# Editing a minibinder against Rhizopus acireductone dioxygenase

The target is the Fe(2+)-requiring acireductone dioxygenase from Rhizopus.

Target sequence: MRAYVYDTETKEDQRAPHDTGLEKSEADLAEFGVLYWKVKGDGLDRTEEIARKRGYNHRQTIELSPDAFGSVYEHKLQEFFTEQDMEGEEARYILDGSGYFDVRDHDDTWIRIALSQGDLLILPSGIHYRSTTDEKDFVKAMRLNTI

Starting minibinder: SENLKEFKKLQAIMKEDEALFPEVLKEAKDNGVDGSPVVIALVAKIYALFPKLYALMKKFEGTGDPAEQKRLLDQIYKTLGDIHLSMYQIRQQQ

Modelled complex:
């Protein structure tokens, strides 16, 4: 997992790295409530343990790819990249592929988190976020939350 | 208008999905997964999504308001995405 300040000066596609080189550590992410774990294997046992401890009762597998969405994939990319507020605490576990999860820090700066298989992210209630595939156009993730 | 051009594109996608869905059902049957609870649920979801899609398309045709048209286009896109993902998930059960 890498996290860094998102480069807003680049006019490239949302799926490009937008990498300023201004790195953010796991400790930096934790200061505004974003928690991270690396989980080996398929990681389902670890994600079930975390769901139990945090009270998550809802799971949804999401795939964002041209294979899943066909001709509406580009519109789906735009939908996911629209800034939203996290309604309640939510975990994202990357099952396969890779992508970006952008979050606002305390100063409203976009922090880009580059995620791949085995990455688990916990996002606090109320955080501003958006998401996208990277240039490989494939990510499969599990959302875990409480409804 | 741009909204009308987009709408006609979405109508074409809908017709492709109408043709594809019977093929997805046949594949599920041929591979012996059509009786699984996951496939049954996904098939039921798609059957509910098509009437919703048709209703949204009809509402688009009944309004000349560009703001309402744009709002309906977003809902049509979302409904088509749900259909596409559901068919894909059925195919993944094989």
């Amino acid at each position: 997992m890498r996290a860094y300040v998102y480069d807003t000066e680049t006019k490239e596609d949302q799926r490009a790295p937008h990498d300023t080189g201004l790195e953010k550590s796991e400790a930096d992410l934790a200061e505004f409530g974003v928690l991270y774990w690396k989980v080996k294997g398929d990681g389902l046992d670890r994600t079930e343990e975390i769901a139990r401890k945090r009270g998550y009762n809802h799971r949804q597998t999401i795939e964002l790819s041209p294979d899943a969405f066909g001709s509406v994939y580009e519109h789906k990319l735009q939908e996911f990249f629209t800034e939203q507020d996290m309604e309640g605490e939510e975990a994202r576990y990357i099952l396969d592929g890779s992508g970006y999860f952008d979050v606002r820090d305390h100063d409203d700066t976009w922090i880009r988190i580059a995620l791949s298989q085995g990455d688990l992210l916990i996002l606090p209630s109320g955080i501003h976020y958006r998401s996208t595939t990277d240039e490989k156009d494939f990510v499969k993730a599990m959302r875990l939350n409480t409804i | 208008s741009e909204n009308l051009k987009e709408f006609k594109k979405l109508q074409a996608i809908m017709k492709e999905d109408e043709a594809l869905f019977p093929e997805v059902l046949k594949e599920a049957k041929d591979n012996g997964v059509d009786g699984s609870p996951v496939v049954i649920a996904l098939v039921a979801k798609i059957y509910a999504l098509f009437p919703k899609l048709y209703a949204l398309m009809k509402k688009f045709e009944g309004t000349g308001d560009p703001a309402e048209q744009k709002r309906l286009l977003d809902q049509i896109y979302k409904t088509l995405g749900d259909i596409h993902l559901s068919m894909y998930q059925i195919r993944q059960q094989q």

Every structure and binding outcome here is a computed prediction, not a measurement.

## Ile13Ser

The starting design is the current lead. Is the Ile13Ser variant at least as good? Yes, it is predicted to match it.

Ile13, on the binder's first helix, only grazes the target's loop residues Ser71 and Val72. The smaller, polar serine hydrogen-bonds to Ser71. Elsewhere, binder Leu80 and His84 settle against target Val72 and Gly70, respectively, and binder Leu85 gains a backbone hydrogen bond with target Ala68, but His84 loses its bond to the backbone of target Phe69. The changes seem to balance, and the edit is not kept.

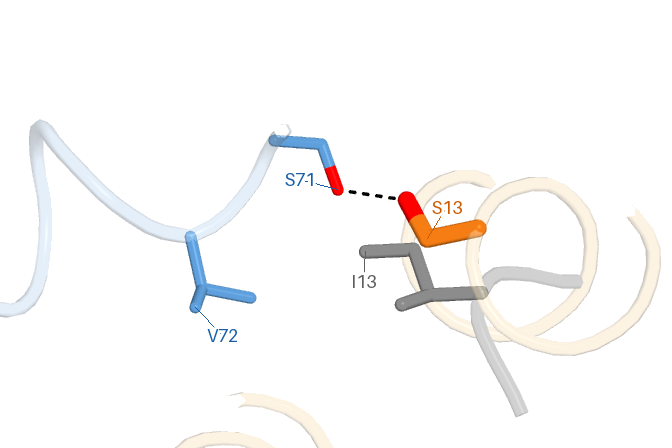
Ile13Ser, with the old side chain in gray, the new one in orange, and target Ser71 and Val72 in blue. The close-ups each come from a single predicted structure, whose polar contacts are dashed; the description keeps to bonds found in a majority of the models.

## His84Gln

True or false: relative to the current lead, His84Gln would favor binding? False; predicted binding is far worse.

His84, on the binder's third helix, rests against target Phe69 and hydrogen-bonds to its backbone. With glutamine, no reliable bound arrangement emerges. Glutamine can form hydrogen bonds too, so the shape of histidine's flat ring may be what matters.

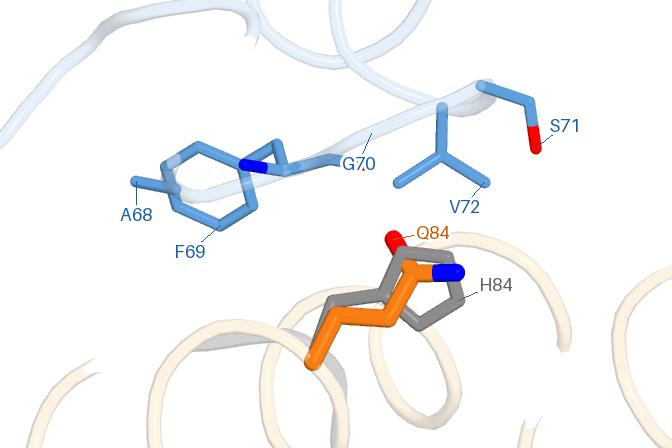
His84Gln beside the target stretch from Ala68 to Val72.

## Leu85Val

How would binding shift if the binder took on Leu85Val? It is predicted to weaken sharply.

Binder Leu85, also on the third helix, lies against target Phe69. Valine is still hydrophobic, but it is shorter and less suited to a helix, and the binder's placement becomes uncertain. Leucine's reach is probably needed to meet the aromatic side chain.

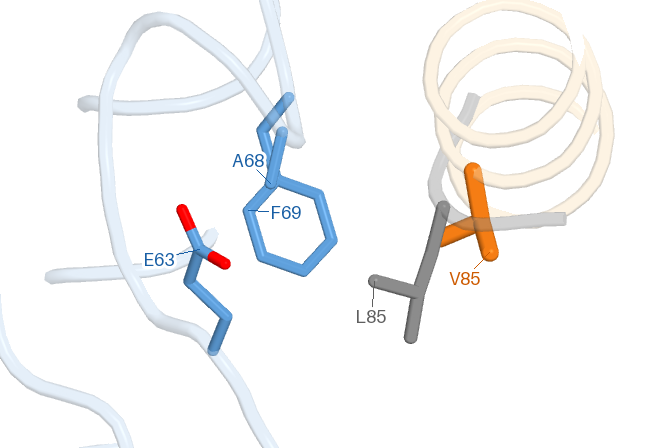
Leu85Val with target Glu63, Ala68 and Phe69.

## Gly81Asn

Does the Gly81Asn variant clear the bar set by the current lead? No, it is predicted to fall far short.

Gly81, on the binder's third helix, brushes target Phe69 and Val72. With asparagine there, the complex cannot be modelled with confidence. Glycine's lack of a side chain may be what lets the helix approach the target so closely.

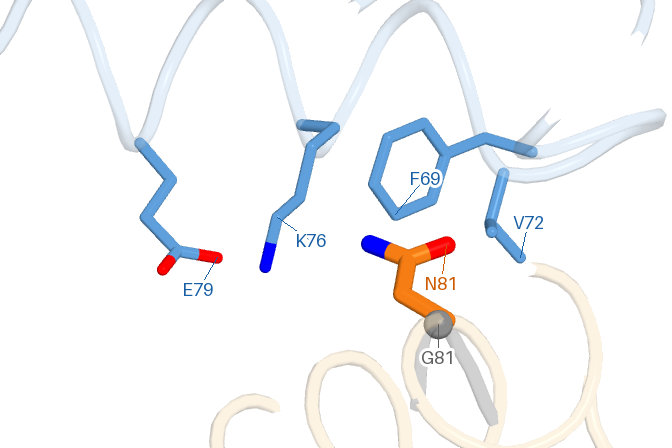
Gly81Asn laid onto the earlier design's pose, with target Phe69, Val72, Lys76 and Glu79.

## Tyr77Ser

True or false: Tyr77Ser would favor binding? False; it is expected to strongly disfavor it.

Tyr77, on the binder's third helix, leans on target Val72 and His75. Serine keeps a hydroxyl but gives up the ring, and this design finds no convincing position on the target. The broad aromatic surface is the likely loss.

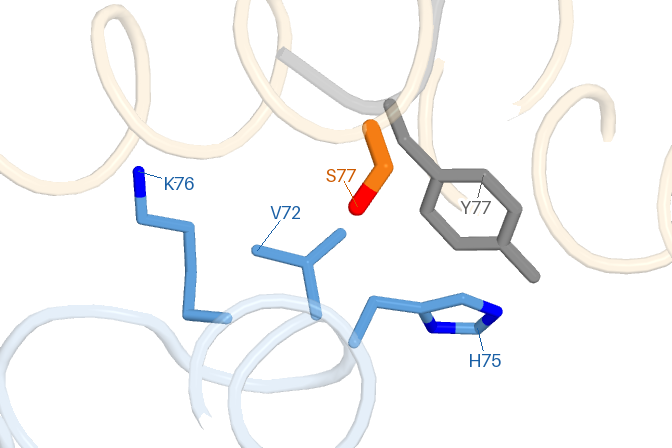
Tyr77Ser with target Val72, His75 and Lys76.

## Ile13Trp

What would Ile13Trp do to binding? It would weaken it greatly, according to the prediction.

Binder Ile13 makes only glancing contact with target Ser71 and Val72, yet the much larger tryptophan leaves the binding mode unresolved. There may be too little room beside this loop for its rigid double ring.

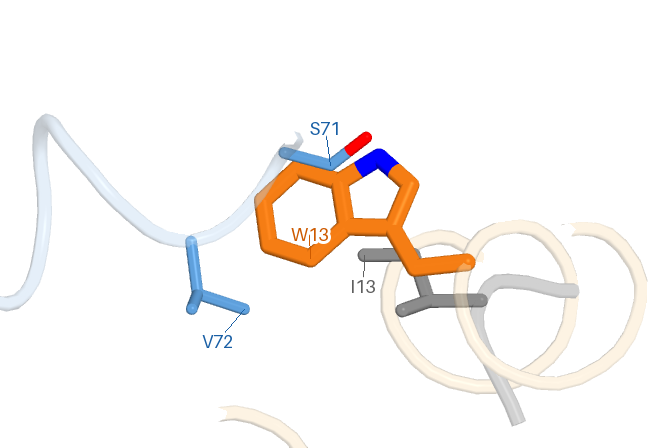
Ile13Trp next to target Ser71 and Val72.

## Tyr47Lys

Is the Tyr47Lys variant at least as good as the current lead? Yes, and it is predicted to surpass it.

Position 47 lies on the binder's second helix, where neither the aromatic tyrosine nor the positively charged lysine touches the target consistently. The contacts do not explain the gain. This design becomes the current lead.

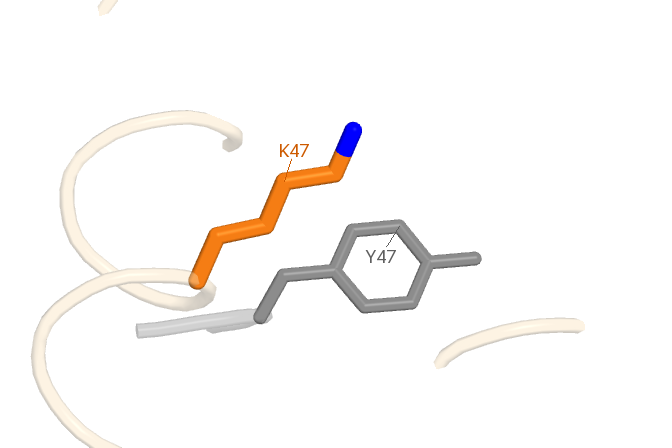
Tyr47Lys, with no target residue close enough to draw.

## Gln89Glu

True or false: adding Gln89Glu to the current lead would favor binding? False; predicted binding is about the same.

Gln89, on the binder's third helix, hydrogen-bonds to the backbone of target Thr61. Negatively charged glutamate lacks the amide donor and only skims that residue. Binder Asp74 also loses its hydrogen bond to target His75. Neither bond appears essential, and Gln89 stays.

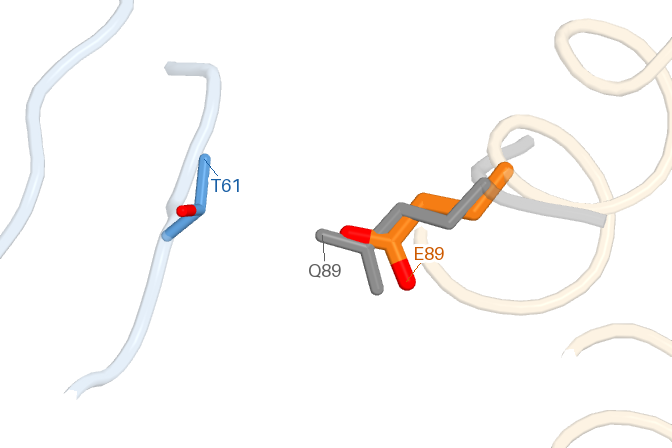
Gln89Glu beside target Thr61.

## Asp17Glu

How would binding shift with Asp17Glu? It is predicted to strengthen greatly.

The edit keeps the negative charge and adds one carbon to a side chain on the binder's first helix. Neither version holds a contact with the target, but the neighbors change: binder Ile13 now nestles against target Ser71 and Val72, and binder Glu16 hydrogen-bonds to Ser71.

Meanwhile, the hydrogen bonds from binder Asp74 to target His75 and from binder His84 to the target's Phe69 backbone disappear, as does the salt bridge between binder Lys78 and target Glu79. The benefit may be indirect, with a better fit of the first helix against the loop outweighing those losses. The current lead now carries Tyr47Lys and Asp17Glu.

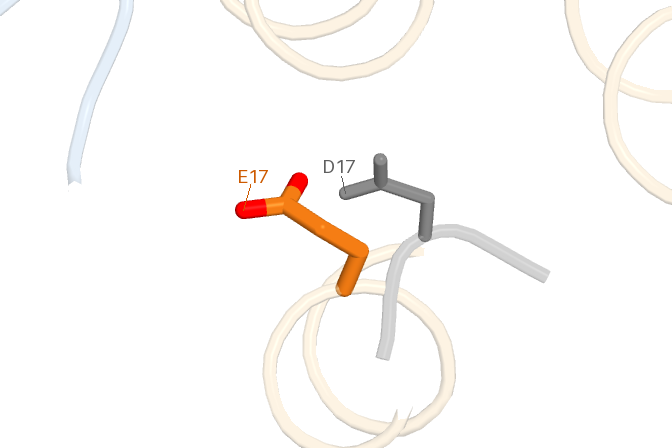
Asp17Glu, with no target residue near enough to show.

## His84Asn

Does the His84Asn variant measure up to the current lead? No, its predicted binding is far weaker.

In the current lead, binder His84 hydrogen-bonds to the backbone of target Asp67 and sits against Phe69 and Gly70. Asparagine bonds to the backbones of Asp67 and Ala68 and still meets Phe69, but loses the packing with Gly70. As with glutamine, an amide seems a poor substitute for the ring.

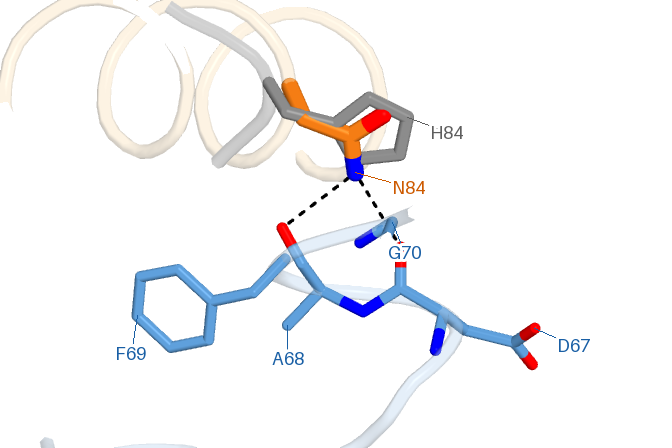
His84Asn with target Asp67, Ala68, Phe69 and Gly70.

## Ile13Gln

True or false: Ile13Gln would favor binding? False; the modelled effect is a large loss.

Glutamine trades binder Ile13's packing against target Ser71 and Val72 for a hydrogen bond to Ser71, while binder Glu16 loses its own bond to that serine. Serine was tolerated at position 13 earlier, but it is smaller, and isoleucine then had little packing to give up.

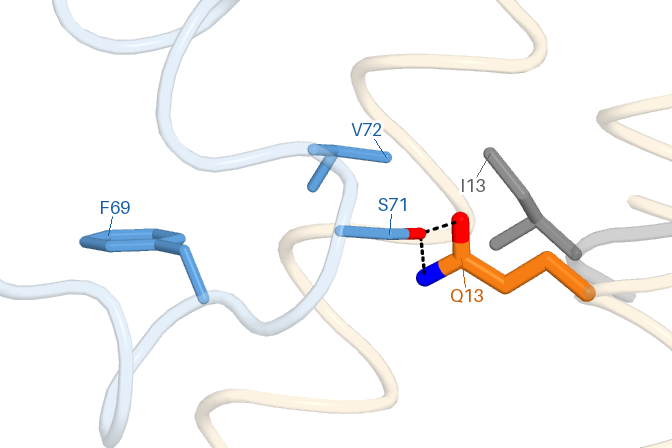
Ile13Gln with target Phe69, Ser71 and Val72.

## Ile13Glu

How would binding respond to Ile13Glu? It is expected to weaken steeply.

The binder's new glutamate touches and hydrogen-bonds to target Ser71, but isoleucine's contact with Val72 is gone, and binder Glu16 again lets go of Ser71. A long polar side chain here seems to compete with Glu16 while giving up a nonpolar match for the valine.

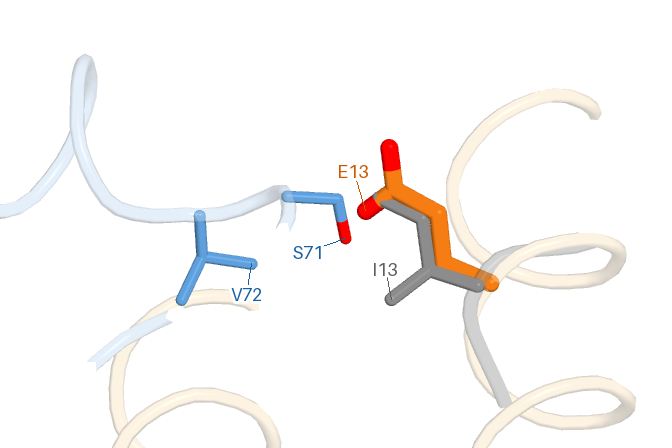
Ile13Glu beside target Ser71 and Val72.

## Leu80Ile

Does the Leu80Ile variant hold its own against the current lead? Yes, the two are predicted to be about level.

Leu80, on the binder's third helix, just reaches target Val72. Isoleucine, equally large and similarly hydrophobic, makes fuller contact with it, though to no clear advantage. The current lead keeps leucine.

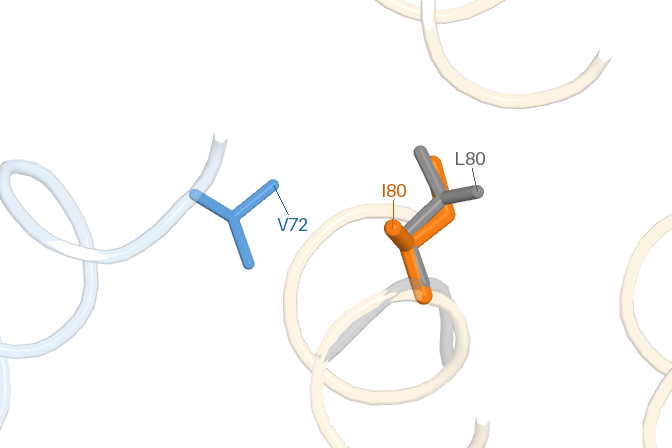
Leu80Ile next to target Val72.

## Tyr88Asn

True or false: Tyr88Asn would favor binding? False; computed binding is much poorer.

Tyr88, near the end of the binder's third helix, hydrogen-bonds to target Glu63 on a strand and lies across Glu63, Asp67 and Ala68. The asparagine design has no dependable docked position. Although polar, asparagine is probably too short to span this patch.

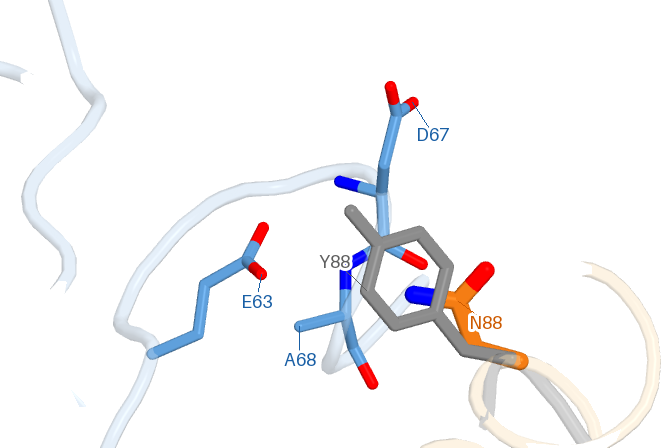
Tyr88Asn laid onto the earlier design's pose, with target Glu63, Asp67 and Ala68.

## Tyr88Ile

Which way would binding move with Tyr88Ile? It is predicted to drop a long way.

Isoleucine offers hydrophobic bulk, but has no hydroxyl for target Glu63 and no ring to spread over Asp67 and Ala68. Again the binder cannot be placed reliably. Together, the edits at binder position 88 suggest that the site suits tyrosine's combination of reach, flat surface and polar tip.

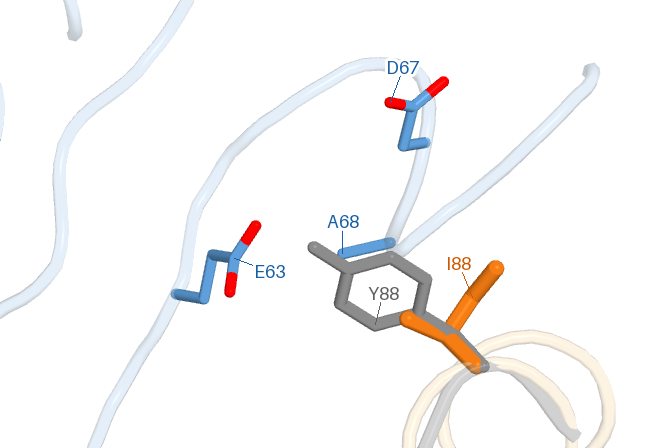
Tyr88Ile overlaid on the earlier design's pose, with target Glu63, Asp67 and Ala68.

## Leu80Gln

Is the Leu80Gln variant at least the equal of the current lead? No, it is predicted to fall short.

Leucine and glutamine at binder position 80 both touch target Val72 only lightly, so the contacts do not explain the decline. Since isoleucine is tolerated, the position may prefer a nonpolar side chain, perhaps to support the binder's own fold.

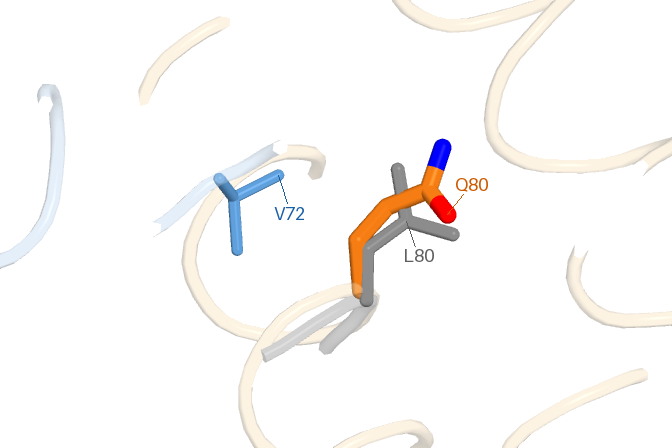
Leu80Gln beside target Val72.

## Glu23Ala

True or false: Glu23Ala would favor binding? False; binding is expected to be essentially unaffected.

The edit removes a negative charge from the binder's first helix. Neither glutamate nor alanine makes lasting contact with the target, which fits the neutral result. The edit is not carried forward.

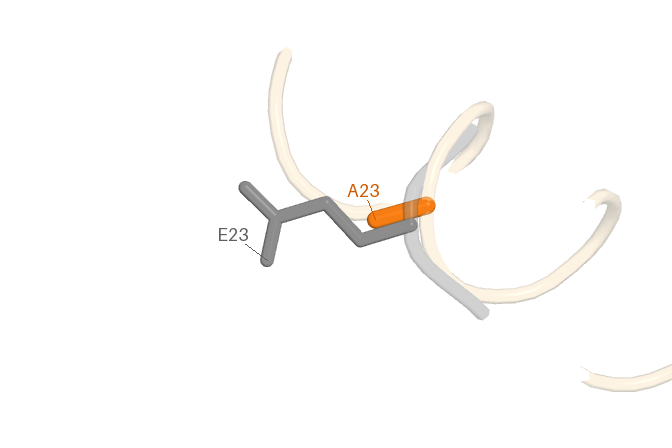
Glu23Ala, with no target residue close enough to appear.

## What this target wants from a binder

The best design combines Asp17Glu and Tyr47Lys. It is predicted to bind far better than the starting design, with a confidently modelled interface.

Final sequence: SENLKEFKKLQAIMKEEEALFPEVLKEAKDNGVDGSPVVIALVAKIKALFPKLYALMKKFEGTGDPAEQKRLLDQIYKTLGDIHLSMYQIRQQQ

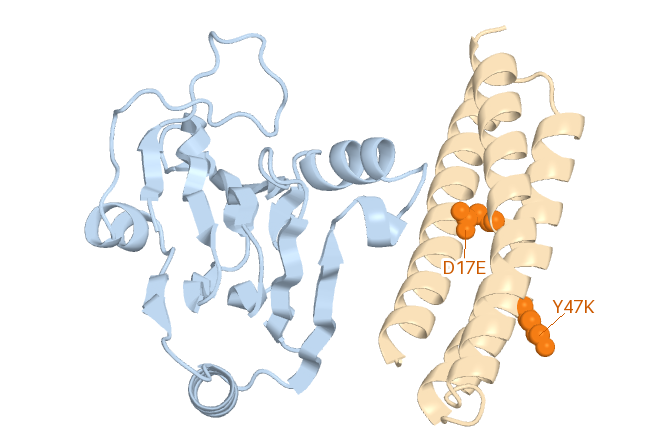
The final complex, with the target in pale blue, the binder in pale orange, and the changed side chains, Glu17 and Lys47, as orange spheres.

The predictions favor an interface carried mainly by the binder's third helix. It presents aromatic Tyr77 to target Val72 and His75, the His84 ring to target Phe69, Gly70 and the Asp67 backbone, hydrophobic Leu85 to target Ala68 and Phe69, and the ring and hydroxyl of Tyr88 to the patch around target Glu63. Along that helix, glycine is preferred to asparagine at 81, and leucine or isoleucine to glutamine at 80.

On the binder's first helix, the predictions favor nonpolar Ile13 against target Ser71 and Val72, with binder Glu16 supplying the hydrogen bond to Ser71. They also favor binder Glu17 and Lys47, although neither steadily touches the target. They argue against shrinking the third helix's main contact residues, exchanging the His84 ring for an amide, or putting a very bulky or long polar side chain at position 13, even when the swap offers a new hydrogen bond.